Engineer: The target is a bacterial DUF1801 domain-containing protein, and the binder is a nanobody, numbered sequentially along its chain.

Target: METFLVKLSEEEKDIINTMRKIILETDLKVKERVGDIMSSKNCFLYEEDGVFKYGLAKTKNHFTFHSMVMYANPPVHKFIVENSKSLKIQKGCINFNTSNEFPLELFKEFLTISAKTDFTPVINHYKTKK

Starting nanobody: QVQLQESGGGLVQAGGSLRLSCAASGSTLDGYDIGWYRQAPGKLRELVAAIDILGITKYADSVKGRFTISRDNAKNTVYLQMNSLKAEDTAVYYCNAENALDPDEPDYWGQGTQVTVSS

What is the site like?

Analyst: It combines the target's helical Met68, Tyr71, Ala72 and His125 with loop residues Met38, Lys91 and Gly92. All structures and binding effects here are computed, not measured.

Engineer: Take Leu101Trp/Asp102Ser in the binder's CDR3. Leu101 contacts target Met38, Met68, Tyr71 and Gly92, with a backbone hydrogen bond to His66. Binder Asp102 rests against target Met38.

Analyst: The pair is expected to enhance affinity, so this mutant becomes the parent. Tryptophan keeps leucine's packing partners and adds target Phe52, His66 and Ser67, without the hydrogen bond. Serine only grazes the target. The larger ring probably fills the site better, though neither swap is isolated.

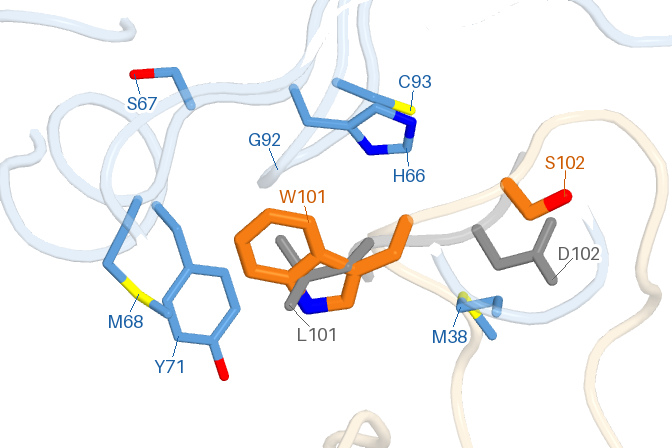
Leu101Trp/Asp102Ser, with old side chains gray, new ones orange, and target residues including Met38, Met68 and Tyr71 blue. Here and below, any dashes link polar atoms that lie close in one sampled model; the text goes by what most predictions agree on, which may be fewer bonds.

Engineer: What about Ile53Val/Asp104Pro? Ile53, in CDR2, touches target Met68 and Tyr71, while Asp104, in CDR3, brushes target Thr59 and His62.

Analyst: Predicted affinity is much lower. Valine keeps target Tyr71 but loses Met68, proline finds no lasting partner, and binder Leu54 loses target Tyr126. Thinner packing or a constrained CDR3 could be responsible.

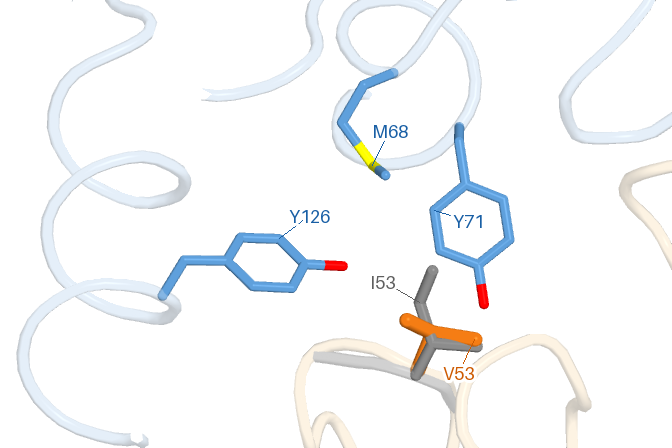
Ile53Val beside target Met68, Tyr71 and Tyr126.

Engineer: And Leu54Phe/Ser102Asp? Leu54, in CDR2, lies against target Tyr71, Ala72, His125 and Tyr126. Binder Ser102 skims target Gln90 and Cys93.

Analyst: That is a large predicted loss. Phenylalanine also reaches target Met68 and Val122, and aspartate makes only glancing contacts, so the contacts don't explain it. The ring may fit awkwardly, or the restored charge may be unfavorable.

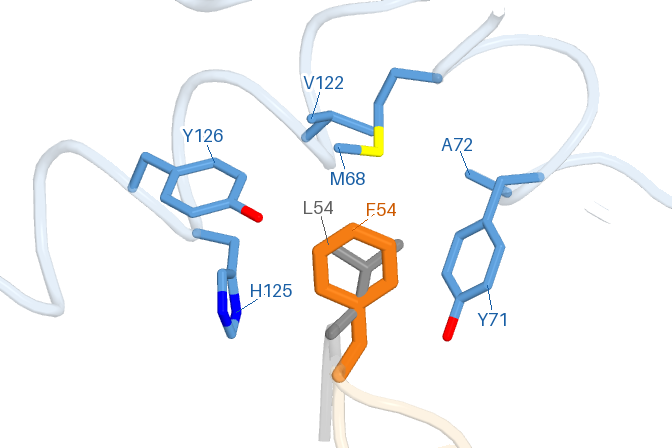
Leu54Phe among target Met68, Tyr71, Val122 and Tyr126.

Engineer: Ile53Met/Leu54Val changes both residues facing that helical patch, from target Met68 across to Tyr126.

Analyst: It is predicted to diminish binding. Methionine preserves isoleucine's contacts, but valine loses target Ala72 and meets His125 through a backbone hydrogen bond instead of packing. Valine may be too short here.

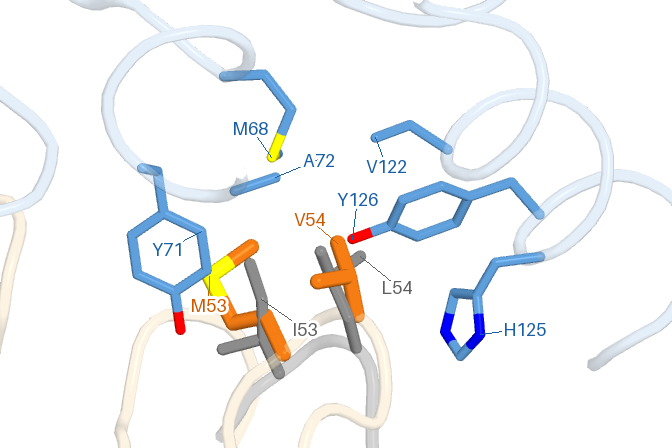
Ile53Met/Leu54Val with target Tyr71, Ala72 and His125.

Engineer: How does Gly31Phe/Pro103Ala fare? Gly31, in CDR1, has no stable contact, and Pro103, in CDR3, touches target Asn95.

Analyst: It is predicted to be beneficial, and both swaps carry forward. Phenylalanine meets target Met38, while alanine lies against target Lys88 and Gln90. An aromatic ring beside methionine could help, as could a more flexible CDR3.

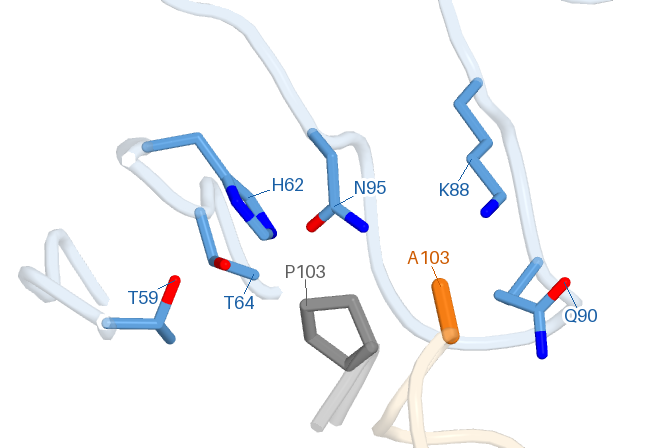
Pro103Ala near target Lys88, Gln90 and Asn95.

Engineer: Consider Leu54Ile/Ala103Pro. Leu54 now touches target Met68, Tyr71, Ala72, Val122, His125 and Tyr126, and the alanine has those Lys88 and Gln90 contacts.

Analyst: This mutant is expected to reduce affinity. Isoleucine loses target Met68, Tyr71 and Val122, and proline returns to target Asn95. Branching close to the backbone may suit the patch poorly, although the proline could also contribute.

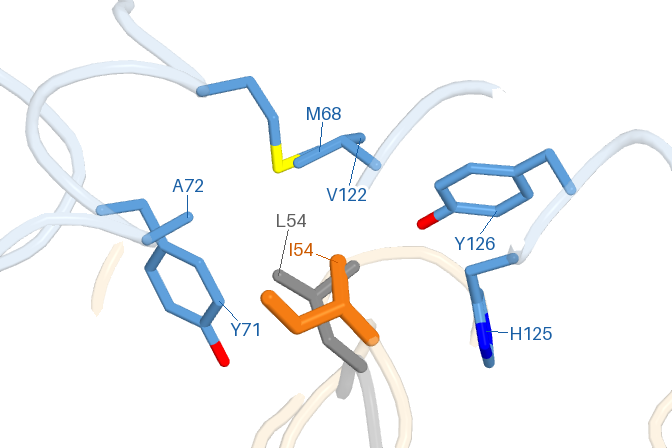
Leu54Ile with target Met68, Tyr71, Val122 and His125.

Engineer: What happens with Phe31Val/Trp101Lys? Both rings touch target Met38, and the tryptophan also spans the surface around His66, Met68, Tyr71 and Gly92.

Analyst: The pair is predicted to be strongly deleterious. Valine retains Met38, but lysine makes only faint contacts. Binder Asp33 loses its salt bridge to target Lys91, and binder Ala100 loses target Lys91 and Gly92. A flexible, charged chain probably cannot replace the broad ring that supports these neighbors.

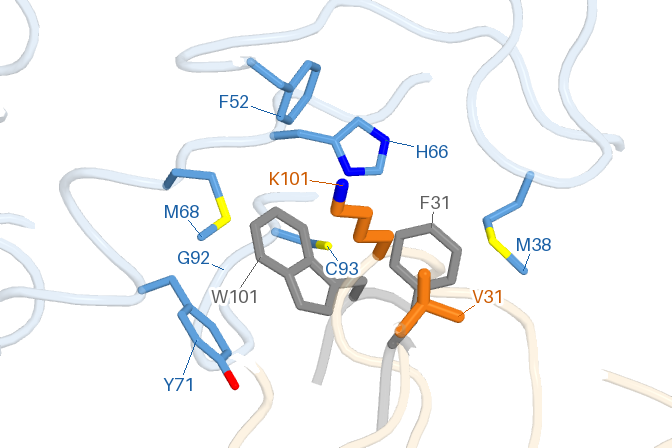
Phe31Val/Trp101Lys with target Met38, His66, Tyr71 and Gly92.

Engineer: And Asp52Ser/Ile53Val? Both original CDR2 residues touch target Tyr71, and the aspartate forms a salt bridge with target Lys91.

Analyst: Predicted affinity is far lower. Serine loses the bridge and hardly reaches Tyr71, while valine keeps isoleucine's contacts. New CDR3 contacts don't compensate. The missing charge is a likely cause, but Ile53Val also appears in an earlier large predicted loss.

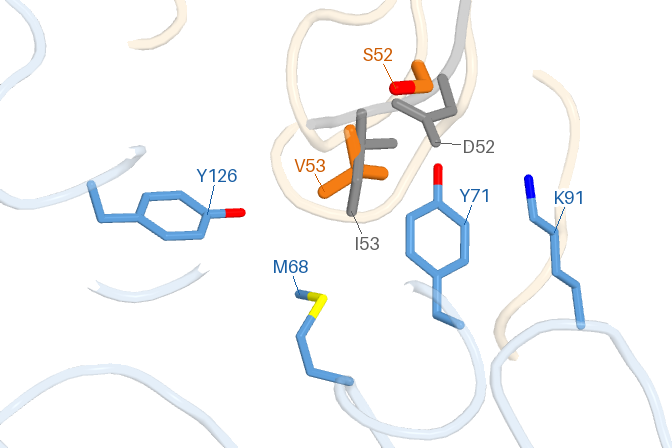
Asp52Ser/Ile53Val beside target Tyr71 and Lys91.

Engineer: Take Gly55Phe/Ala100Pro. Gly55, in CDR2, grazes target His125. Ala100, in CDR3, contacts target Tyr71 and Lys91 and shares a backbone hydrogen bond with Gly92.

Analyst: This is predicted to boost binding and becomes the parent. Phenylalanine settles against His125, and proline keeps all of alanine's contacts, though binder Leu54 and Trp101 shed some of theirs. Added aromatic packing, a loop stiffened in a suitable shape, or both may explain it.

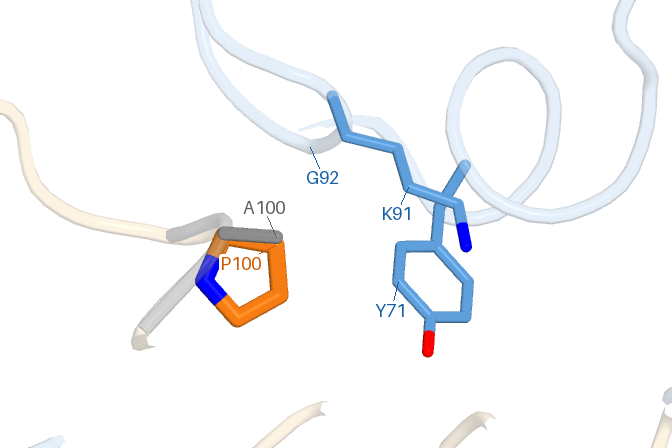
Ala100Pro with target Tyr71, Lys91 and Gly92.

Engineer: What about Asp33Ile/Pro100Gln? Asp33, in CDR1, hydrogen-bonds to target Tyr71 and pairs with Lys91. The proline touches both and bonds to target Gly92.

Analyst: A large predicted loss follows. Isoleucine has no persistent contact, and glutamine offers only a hydrogen bond to Lys91. Binder Asp52 also loses Tyr71 and Lys91, suggesting that the polar network around them unravels despite new CDR1 contacts elsewhere.

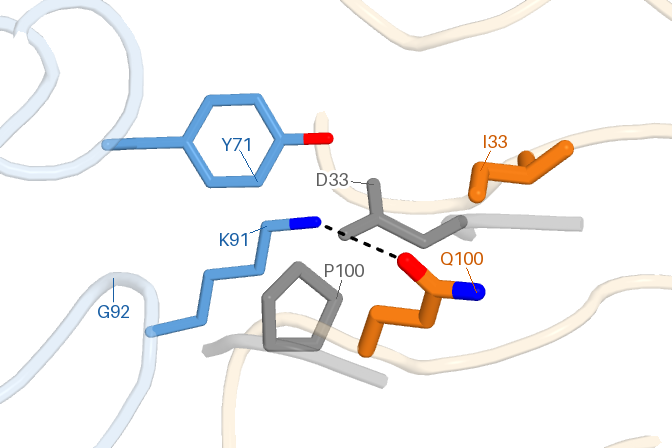
Asp33Ile/Pro100Gln near target Tyr71, Lys91 and Gly92.

Engineer: Asp52Ile/Asp104Lys replaces the other partner of target Lys91, along with the aspartate that brushes target Thr59 and His62.

Analyst: It is expected to reduce affinity sharply. No reliable binding arrangement emerges, so new contacts can't be described. Removing two negative charges and adding a positive one plausibly disfavors a site containing Lys91.

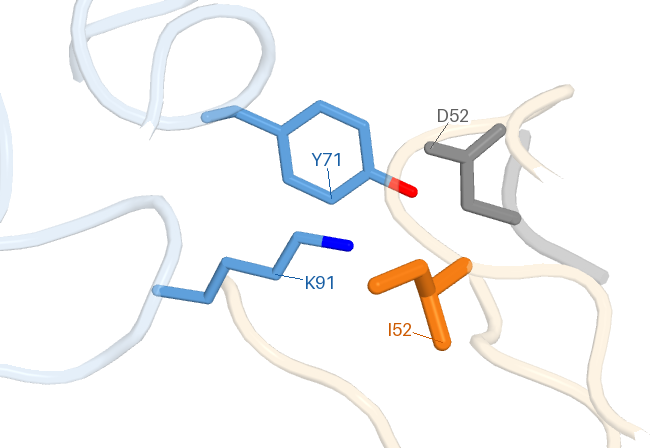
Asp52Ile laid onto the parent's pose, with target Tyr71 and Lys91.

Engineer: And Pro100Phe/Ala103Ser? The proline sits against target Tyr71 and Lys91, the alanine against target Lys88 and Gln90.

Analyst: Predicted affinity is lower. Phenylalanine retains target Lys91 and the Gly92 bond but loses Tyr71. Serine trades packing for hydrogen bonds to target Gln90 and Asn95. A compact residue may fit better beside Tyr71, and the new bonds may not repay the cost of displacing water.

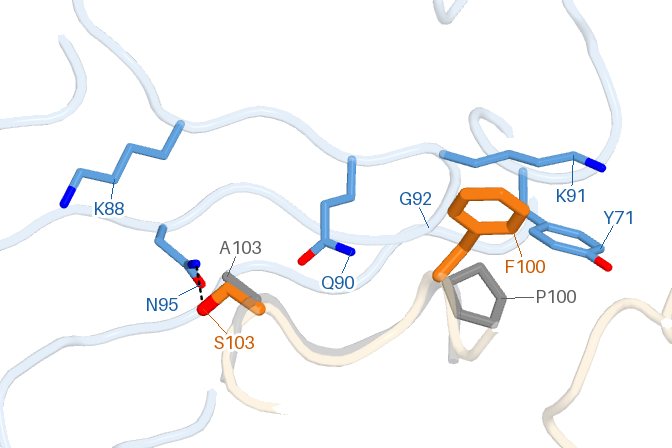
Pro100Phe/Ala103Ser with target Tyr71, Gln90, Lys91 and Asn95.

Engineer: How about Asp33Ser/Asp104Glu? The first aspartate engages target Tyr71 and Lys91, while the second still skims target Thr59 and His62.

Analyst: This mutant is predicted to diminish binding greatly. Serine keeps a hydrogen bond to Tyr71 but cannot form the salt bridge, and binder Pro100 loses Lys91 too. Glutamate gains a hydrogen bond to His62. That suggests binder position 33 needs charge as well as hydrogen bonding, though the swaps aren't separated.

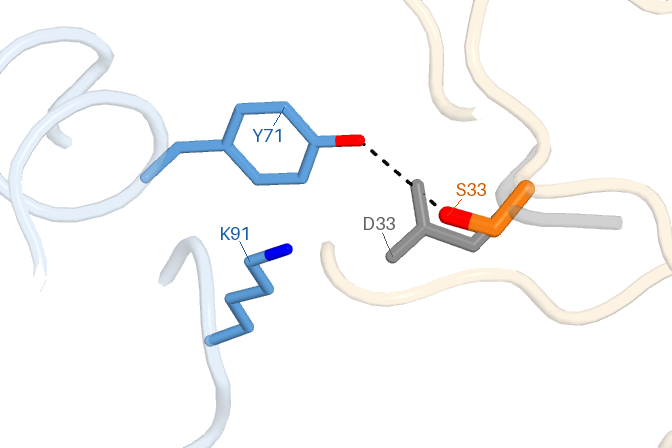
Asp33Ser beside target Tyr71 and Lys91.

Engineer: Consider Phe31Tyr/Leu54Asn. In this parent Phe31 has no consistent partner, while Leu54 contacts target Tyr71, Ala72, Val122, His125 and Tyr126.

Analyst: It is predicted to be deleterious. Tyrosine reaches target Met38. Asparagine keeps His125 and hydrogen-bonds to Tyr126 but loses the rest, and binder Asp52 loses its salt bridge. A polar amide probably covers this largely hydrophobic patch poorly.

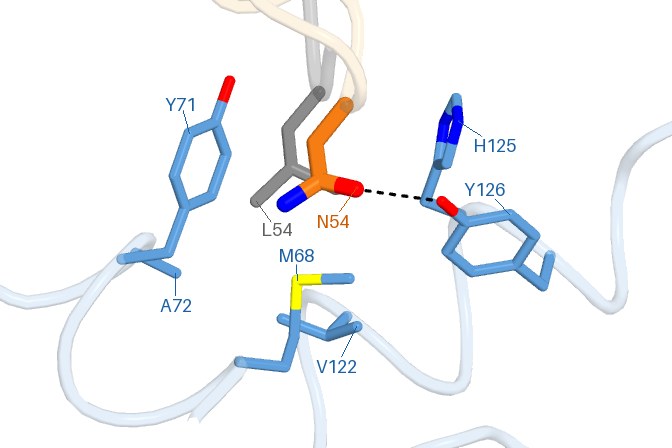
Leu54Asn among target Tyr71, Val122, His125 and Tyr126.

Engineer: What of Ile53Leu/Leu54Val? Ile53 touches target Met68 and Tyr71, with backbone hydrogen bonds to Tyr71 and His125, and Leu54 covers the same helical patch.

Analyst: The predicted loss is large. The new leucine keeps the backbone bonds but loses Met68, and valine retains only His125. Both remain hydrophobic, so shape and reach seem to matter too.

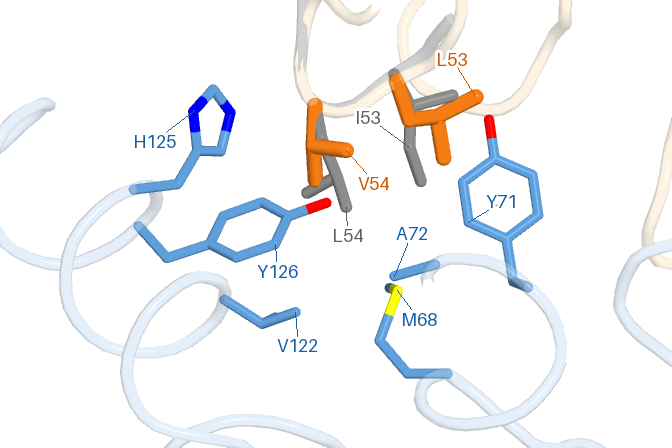
Ile53Leu/Leu54Val with target Met68, Tyr71 and His125.

Engineer: And Asp52Val/Pro100His? Both original residues contact target Tyr71 and Lys91, the aspartate through its salt bridge to the latter.

Analyst: Predicted affinity is much lower, and the binder cannot be placed with confidence. Lost charge pairing and crowding by histidine are possible causes, but there are no dependable contacts to judge by.

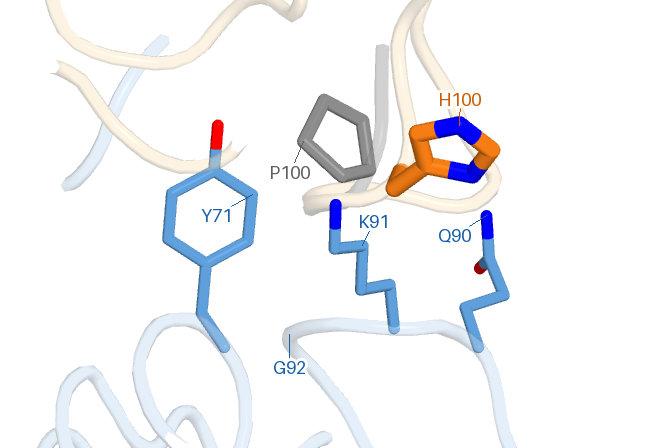
Pro100His with target Tyr71, Gln90, Lys91 and Gly92.

Engineer: Which design comes out best overall?

Analyst: The one carrying Gly31Phe/Gly55Phe/Ala100Pro/Leu101Trp/Asp102Ser/Pro103Ala. Its predicted affinity is far higher than the starting nanobody's, and its interface is modelled with confidence.

Its sequence: QVQLQESGGGLVQAGGSLRLSCAASGSTLDFYDIGWYRQAPGKLRELVAAIDILFITKYADSVKGRFTISRDNAKNTVYLQMNSLKAEDTAVYYCNAENPWSADEPDYWGQGTQVTVSS

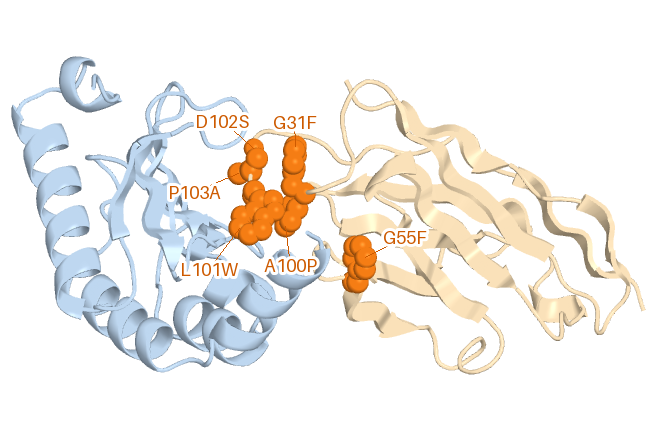
The final complex, with the target pale blue, the binder pale orange, and side chains that differ from the start as orange spheres.

Engineer: So what does this target want from a binder?

Analyst: The predictions favor a binder built around target Tyr71 and Lys91. Binder Asp33 and Asp52 touch the tyrosine and pair with the lysine, while a compact Pro100 contacts both and bonds to the backbone of target Gly92. Beside them, binder Trp101 supplies a broad aromatic surface against target Met38, Met68 and Tyr71.

On the helical patch, they favor binder Ile53 and Leu54, with Phe55 against target His125. Binder Phe31, Ser102 and Ala103 also accompany predicted gains, but all swaps come in pairs, so individual credit is uncertain.

They disfavor removing the charge at binder position 33 or 52, putting lysine at 101, placing larger side chains at 100, and reshaping 53 or 54, even with similar hydrophobic residues.